# Side-chain swaps in a nanobody against a Rubrobacter ABM domain-containing protein

The starting design was a nanobody (VHH) modelled against a helical face of an ABM domain-containing protein from Rubrobacter.

Starting nanobody: DVQLQESGGGSVQAGGSLTLSCTASGLIDDDDSIGWYRQAPGKERELIATILIKGTTFYKDSVQGRFIITRDNTGDNTKSTVTLQMNRLKPEDTAVYYCNTLVYEEEPGTWGQGTRVTVSS

Target: MFARISTFEGLAEQTAEGIRLARRQLLPVARLQEGFRGMYLMFDPESGRSLAMTLWETEEDMARSEEAVRRARTESAAVAGERVASVERYEVALSEPVTGEEVAGESLGGHDRDASPSAPPDPRP

Predicted starting complex, target first:
Amino acid sequence: MFARISTFEGLAEQTAEGIRLARRQLLPVARLQEGFRGMYLMFDPESGRSLAMTLWETEEDMARSEEAVRRARTESAAVAGERVASVERYEVALSEPVTGEEVAGESLGGHDRDASPSAPPDPRP
Amino acid sequence: DVQLQESGGGSVQAGGSLTLSCTASGLIDDDDSIGWYRQAPGKERELIATILIKGTTFYKDSVQGRFIITRDNTGDNTKSTVTLQMNRLKPEDTAVYYCNTLVYEEEPGTWGQGTRVTVSS
């Protein structure tokens, strides 16, 4: 399991908009890439910084996704008025989920019920 | 409430083309990306193409270079049309195709009925 962590900086208003846009812009692009396993989006209200962590099955998957995710990240930041302060890469050494969603950072499939009376399929892989 | 309606599906021979349409009625946030999904028999629905706010497009590798997503929004945002031009179709493209926004994909009432595409070899 591998992680790419992008740091975004701006005014607090710009950071909040950046988080909103990451859900709408960055996440769909990441989900299209082979080996995508999940995303965390984190915000520090004191500094106005935010972090987008994308999770990948293999190092090769993370490397292969770089071009598409970089394009989406740059566009999302530009629309929000933020700057990309850093992009860092890590191997995940430990992941320990504690609830019925097993690994919240690897999968968002369980945060919302995927079977409803209208029977929509689970939109999250 | 946003209501989504897919159309344009059908049966074609391998190598053929189809154009799918998605009409969204109701208010869609201008910031939402819109995506096409497909669900093959016995498989989970998968996102295959998306178009971002500024019109930049992204595709799953299996459809890259063959499928083209386009979006036409009216100025009032009460009606949006998104199309999926599918070229050089393969039997593995056989599925029910859906459109949706990523914000609404978790809500039971936002998915349409889909449009069936069958590609025979």

Residues are numbered sequentially along each chain, not by an antibody scheme. The nanobody's first binding loop, CDR1, formed salt bridges with target Arg20 and Arg24. CDR2 spanned the helical segments bearing target Val29 and Glu75, CDR3 reached target Arg24, Pro28 and Arg31, and framework Leu47 rested on target Pro28 and Leu32.

All structures and binding outcomes described here were computed, not measured. Each variant was built on and compared with the current lead, the best nanobody up to that point.

## 1. Glu105→Ile, Pro108→Glu

In CDR3, Glu105 had formed a salt bridge with target Arg31, while Pro108 had no stable partner. The variant was predicted to bind more weakly. Ile105 only grazed the arginine and Glu108 made no lasting contact, so the lost charge pair was the likely cost.

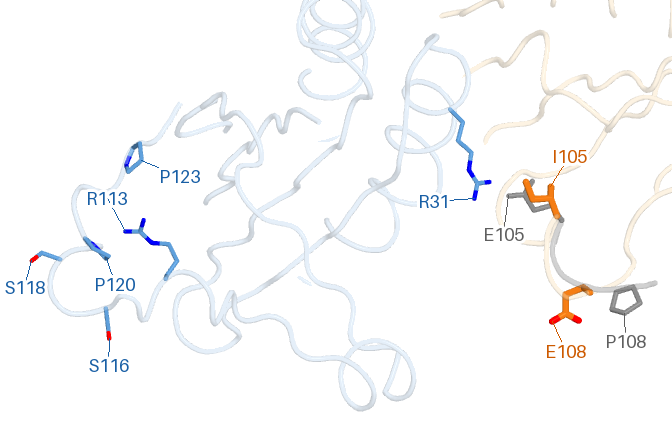
Glu105→Ile and Pro108→Glu near target Arg31, with old side chains gray, new ones orange and target residues blue. These views use one predicted model apiece and draw its polar contacts as dashes; only those that persist from model to model count as bonds in the text.

## 2. Ser33→Arg, Leu102→Gln, Glu106→Tyr

Ser33 had hydrogen-bonded to the backbone of target Arg24, Leu102 had covered target Pro28, and Glu106 had been free. The combination was computed to be strongly unfavorable. No reliable pose emerged, although crowding by arginine or the loss of nonpolar packing could have contributed.

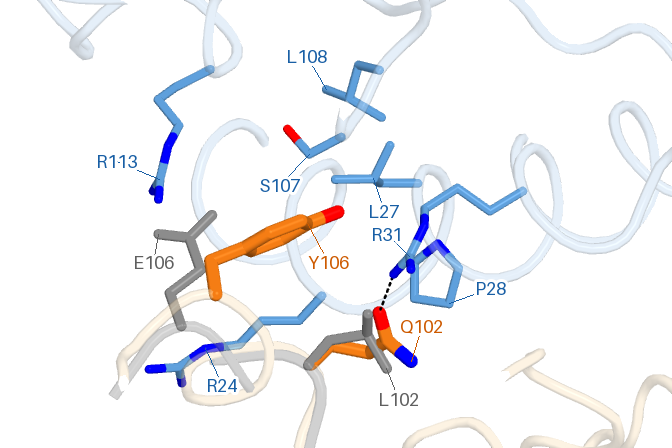
Glu106→Tyr and Leu102→Gln with target Arg24, Pro28 and Arg31.

## 3. Ile53→Tyr, Leu102→Asp, Glu105→Leu, Gly109→Leu

Ile53, Leu102 and Glu105 had engaged target Gln25, Pro28 and Arg31, respectively; Gly109 had no regular partner. Predicted binding was far weaker. The nanobody could not be placed with confidence, perhaps because CDR2 and CDR3 contacts were disturbed together.

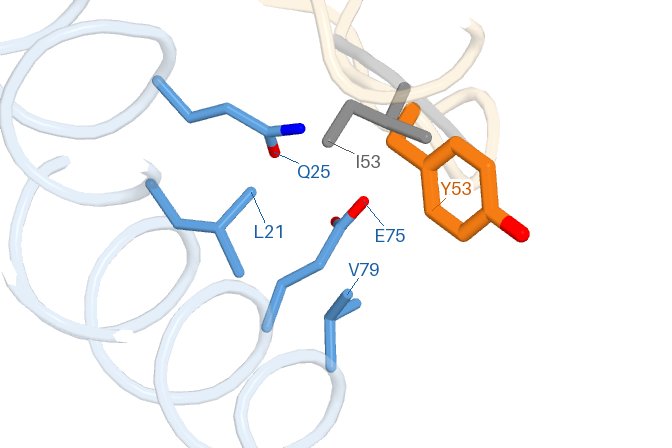
Ile53→Tyr with target Leu21, Gln25, Glu75 and Val79.

## 4. Glu105→Ala, Glu106→Arg

Of these glutamates, only Glu105 had held the target, at Arg31. The pair of swaps was computed to be unfavorable. Although binder Asp32 gained packing against target Arg24, Ala105 lost the salt bridge and Arg106 approached target Arg31, probably replacing attraction with repulsion.

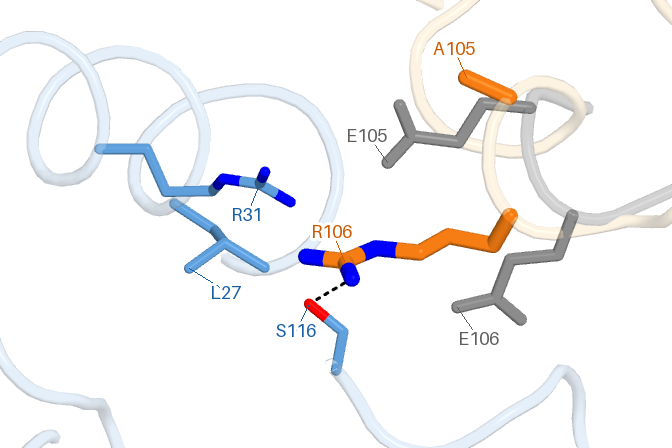
Glu105→Ala and Glu106→Arg with target Leu27 and Arg31.

## 5. Asp29→Met, Thr56→Ile, Glu106→Trp

Asp29 had brushed target Arg20 and Arg24, Thr56 had hydrogen-bonded to target Glu75, and Glu106 had been unengaged. This variant was predicted to bind much more weakly. Its placement was uncertain, leaving the missing threonine hydroxyl as only one possible cause.

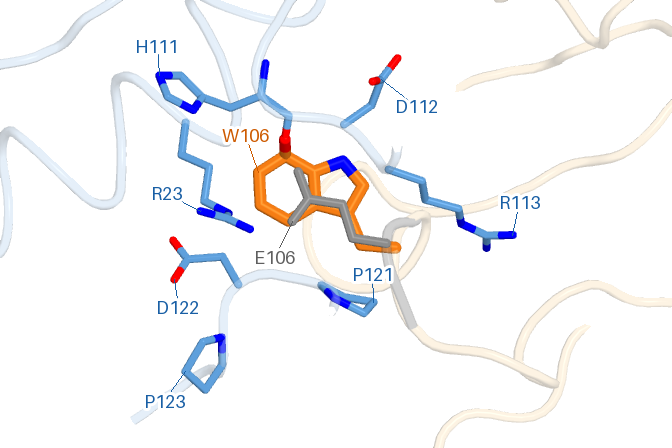
Glu106→Trp with target Arg23, His111 and Arg113.

## 6. Leu102→Tyr

Leu102 in CDR3 had rested against target Pro28. With tyrosine there, the nanobody was predicted to bind more tightly and became the current lead. Tyr102 lay against target Leu27, Pro28 and Arg31 and hydrogen-bonded to that arginine. A broad ring with a polar tip apparently suited this partly nonpolar, partly charged patch.

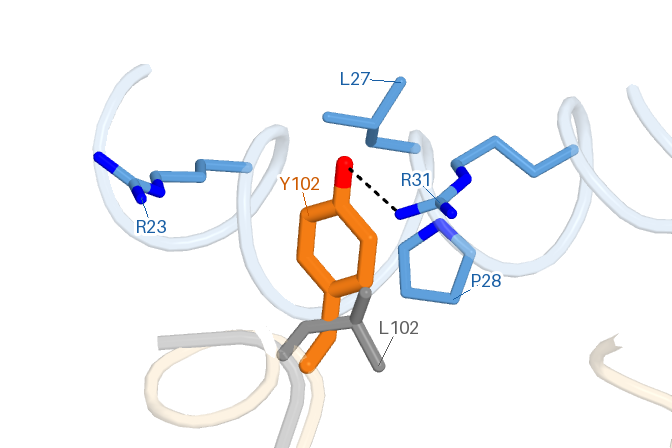
Leu102→Tyr with target Leu27, Pro28 and Arg31.

## 7. Ser33→Phe, Ile53→Asn, Gly55→Ser, Val103→Phe

Ser33 and Val103 had contacted target Arg24, Ile53 had held target Gln25, and Gly55 had skimmed target Glu75. Together the swaps were computed to be unfavorable. In a shifted pose, both phenylalanines reached target Pro28 and Asn53 hydrogen-bonded to target Gln25 and Glu75. Binder Thr50 and Leu52 lost packing, however, which may have outweighed those gains.

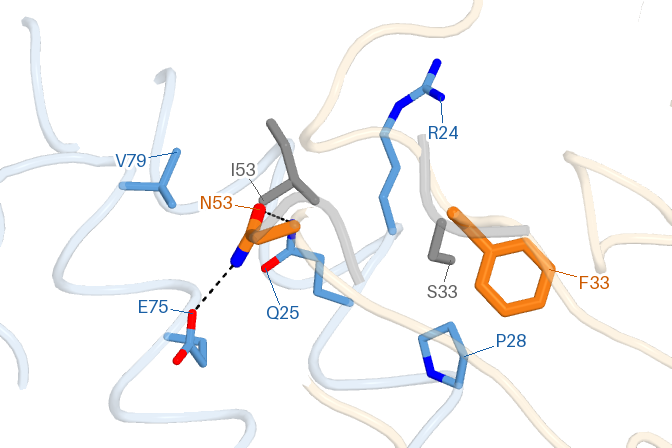
Ile53→Asn and Ser33→Phe with target Gln25, Pro28 and Glu75.

## 8. Thr56→Ser, Tyr104→Leu

Thr56 had donated a hydrogen bond to target Glu75, whereas Tyr104 had no persistent contact. Tighter binding was predicted, and both swaps were carried forward. Ser56 kept the bond and Leu104 remained unengaged, so the contacts did not explain the gain.

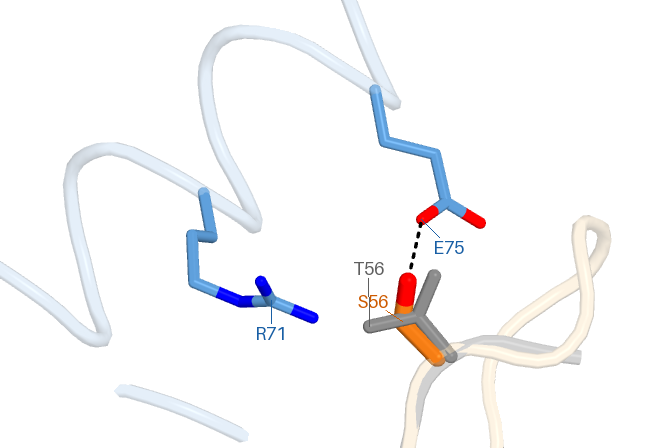
Thr56→Ser with target Arg71 and Glu75.

## 9. Asp31→Lys

Asp31 in CDR1 had formed a salt bridge with target Arg20. The charge reversal was computed to be roughly neutral and was not retained. Lys31 paired with target Glu17, leaned on target Leu21 and made a backbone hydrogen bond to target Gln25, plausibly offsetting repulsion from the arginine.

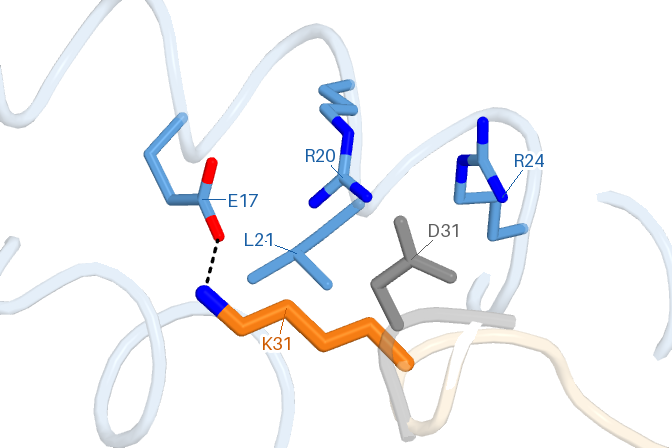
Asp31→Lys with target Glu17, Arg20 and Leu21.

## 10. Leu52→Ile, Phe58→Asn, Tyr59→His

Leu52 and Phe58 had together covered target Gln25, Val29, Ala68, Arg71, Ala72 and Glu75, while Tyr59 had grazed target Leu32. The variant was predicted to bind far more weakly. Ile52 retained only target Gln25, Asn58 only target Val29, and His59 stayed peripheral. Reduced packing across the helices was the likely cause.

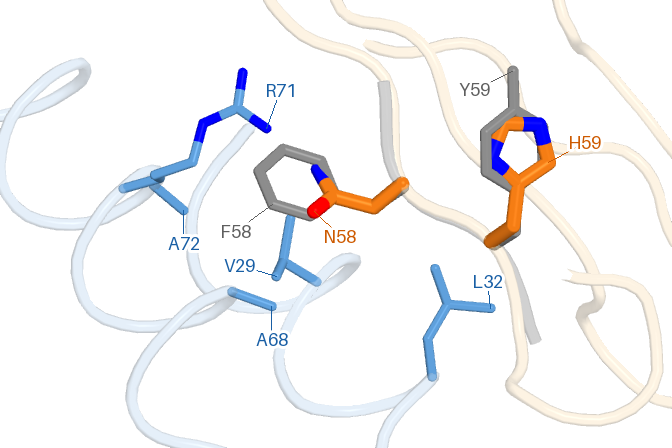
Phe58→Asn and Tyr59→His with target Val29, Leu32 and Ala72.

## 11. Asp31→Lys, Asp32→Gln, Ser33→Val, Ile34→Met

Asp31 had paired with target Arg20 and Ser33 had bonded to the backbone of target Arg24; Asp32 was marginal and Ile34 uninvolved. This CDR1 set was computed to be favorable and entered the current lead. Lys31 met target Leu21 and made a backbone hydrogen bond to target Arg24, while Val33 nestled against target Arg24 and Gln25. Gln32 and Met34 added little contact. Because Lys31 alone had been neutral, the gain probably required at least one accompanying swap.

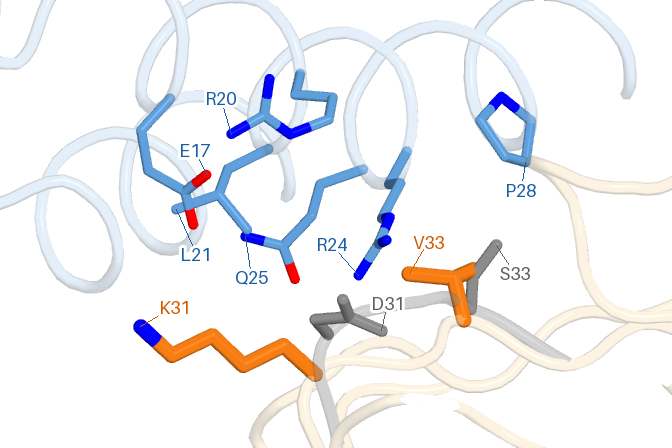
Asp31→Lys and Ser33→Val with target Leu21, Arg24 and Gln25.

## 12. Phe58→Lys

The Phe58 ring had lain across target Val29, Ala68, Arg71 and Ala72. This single swap was computed to be strongly unfavorable, and it yielded no dependable pose. A flexible cation was presumably a poor match for a largely nonpolar patch bordered by arginine.

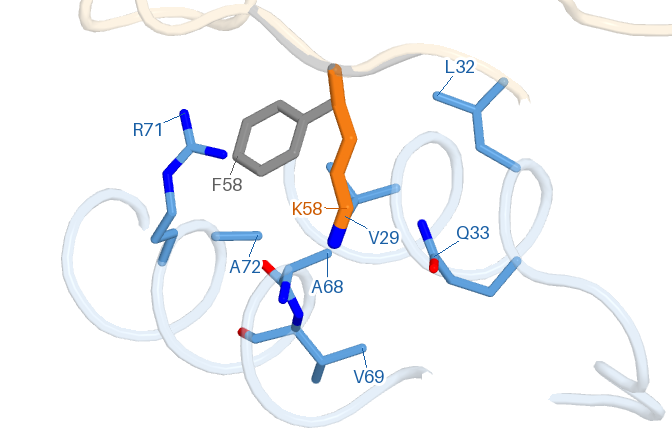
Phe58→Lys with target Val29, Ala68, Arg71 and Ala72.

## 13. Glu107→Asp

Glu107 in CDR3 had no settled contact with the target. Predicted binding was essentially unchanged, and the current lead stood. Asp107 was equally unengaged and carried the same charge, which probably accounted for the result.

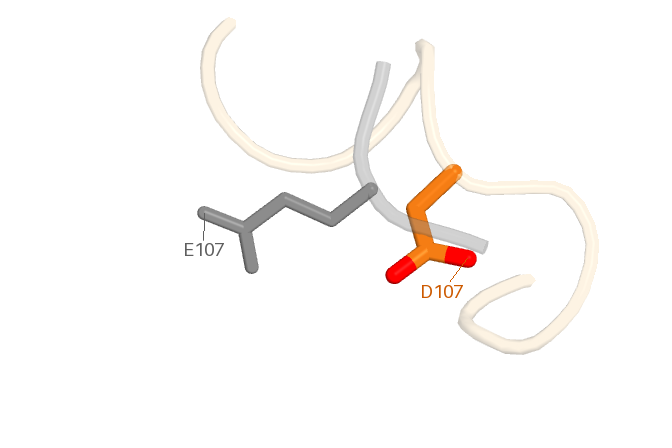
Glu107→Asp, with no target residue near enough to be drawn.

## 14. Asp29→Trp, Gln32→Thr, Lys54→His, Phe58→Tyr

Asp29 had by now formed a salt bridge with target Arg24, which Gln32 brushed. Lys54 had contacted target Glu75 and Val79, and Phe58 the patch around target Ala72. The variant was predicted to bind more weakly. Tyr58 preserved the ring packing and added hydrogen bonds, but Trp29 and Thr32 were disengaged and His54 lost target Glu75. These losses, with others in CDR1, may have dominated.

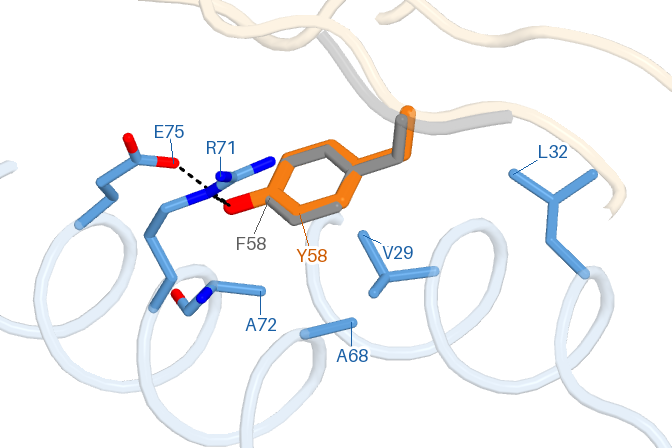
Phe58→Tyr with target Val29, Ala72 and Glu75.

## 15. Asp29→Asn, Thr50→Phe, Ser56→Gly, Phe58→Trp

Asp29 and Ser56 had made polar contacts with target Arg24 and Glu75, respectively. Thr50 had touched target Pro28 and Leu32, and Phe58 the patch around target Ala72. Much weaker binding was predicted, with no trustworthy pose. Either crowding by the larger rings or the removal of polar contacts could have been responsible.

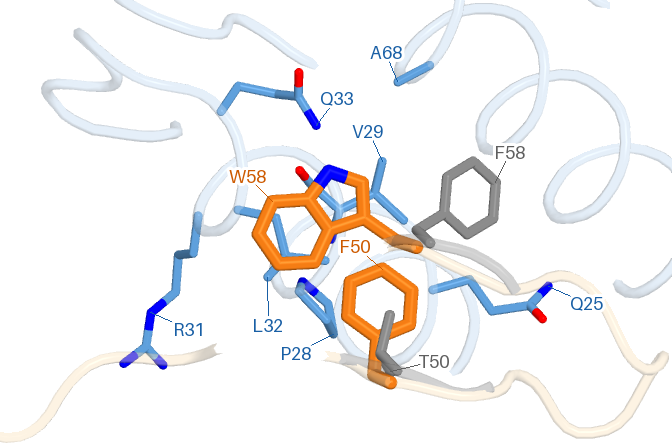
Phe58→Trp and Thr50→Phe with target Pro28, Val29 and Leu32.

## 16. Glu107→Asp, Pro108→Ile, Gly109→Asn

None of these CDR3 residues had touched the target consistently. The variant was predicted to bind more tightly and became the current lead. The pose shifted, bringing Asp107 onto target Arg20, Asn109 onto target Arg24 and Leu104 onto target Glu17, while binder Asp29 and Lys31 lost contacts. Since Asp107 alone had been neutral, replacing the proline and glycine may have reshaped the loop.

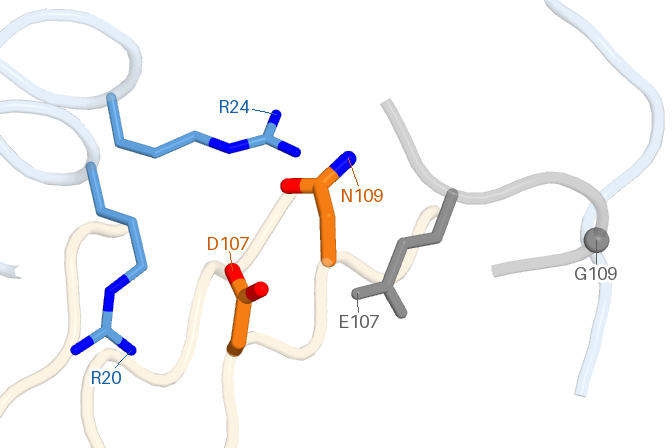
Gly109→Asn and Glu107→Asp with target Arg20 and Arg24.

## 17. Val33→Asp, Ile53→Asn, Lys54→Asn, Asn109→Asp

Val33, Ile53 and Lys54 had collectively covered target Gln25, Glu75, Ala78 and Val79, and Asn109 had met target Arg24. The set was computed to be highly unfavorable. No pose was well defined, but short polar side chains plausibly failed to replace the hydrocarbon packing.

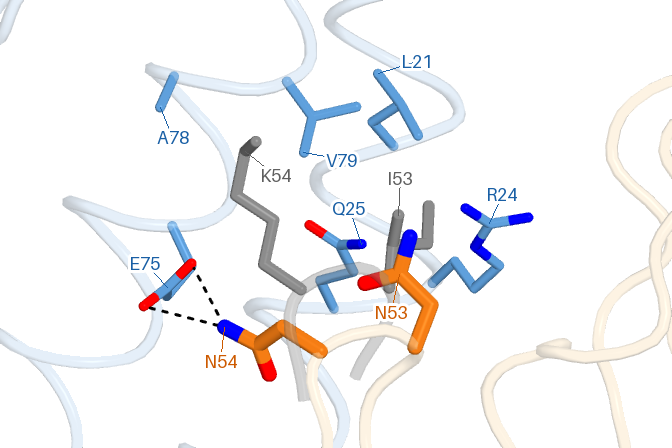
Ile53→Asn and Lys54→Asn with target Gln25, Glu75 and Val79.

## 18. Leu52→Ile, Ile53→Leu, Phe58→His

Leu52 had contacted target Gln25, Ala72 and Glu75; Ile53, target Gln25, Glu75 and Val79; and Phe58, target Val29, Ala68, Arg71 and Ala72. The variant was predicted to bind far more weakly. Ile52 kept its partners and Leu53 reached target Leu21, but His58 lost target Arg71 and Ala72. The smaller, more polar ring was a likely contributor, though it was not tested alone.

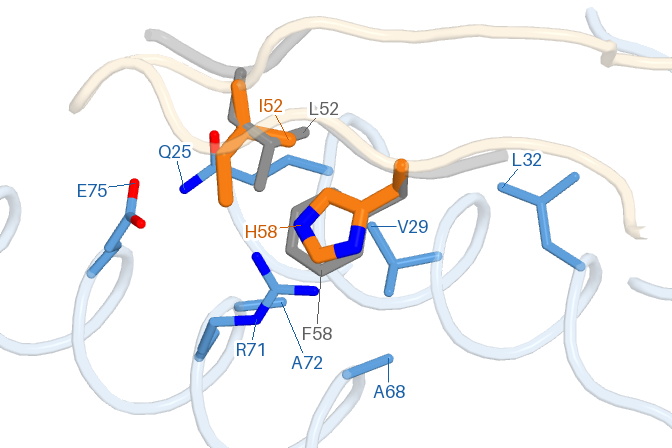
Phe58→His and Leu52→Ile with target Val29, Arg71 and Ala72.

## The final design and the target's preferences

Variant 16 was the best design overall and was predicted to bind far more tightly than the start. It combined the swaps of variants 6, 8, 11 and 16.

Final nanobody: DVQLQESGGGSVQAGGSLTLSCTASGLIDDKQVMGWYRQAPGKERELIATILIKGSTFYKDSVQGRFIITRDNTGDNTKSTVTLQMNRLKPEDTAVYYCNTYVLEEDINTWGQGTRVTVSS

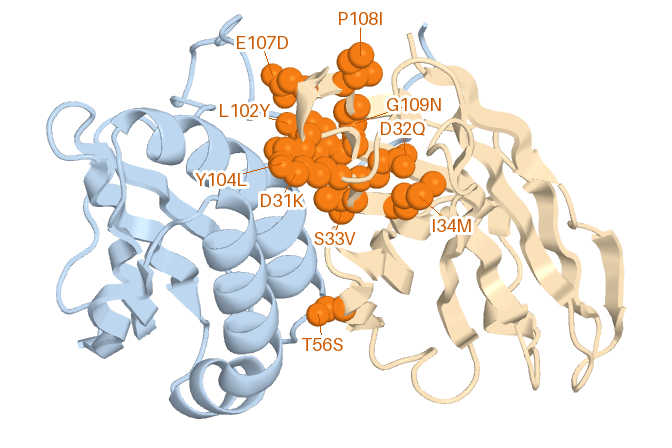
The final complex, with the target pale blue, the nanobody pale orange and side chains that differ from the start as orange spheres.

The predictions favored an interface centered on CDR2. Binder Phe58 covered target Val29, Ala68, Arg71 and Ala72, while the aliphatic portions of Leu52, Ile53 and Lys54 extended the packing to target Gln25 and Val79. Target Glu75 accepted hydrogen bonds from the loop's backbone and from a small hydroxyl side chain at binder position 56.

Around this core, the predictions favored tyrosine at binder position 102, the only gain traced to a single swap, although it finally rested on target Arg24. Nonpolar Val33 and Leu104 and polar Asp107 and Asn109 lined the target helix from Glu17 to Gln25, but were favorable only as members of groups. Framework Leu47 still covered target Pro28 and Leu32.

The clearest swap to avoid was lysine at binder position 58. The predictions also disfavored every combination that replaced Phe58 or Ile53, removed the hydroxyl at 56, put glutamine or aspartate at 102, or removed Glu105 while it paired with target Arg31.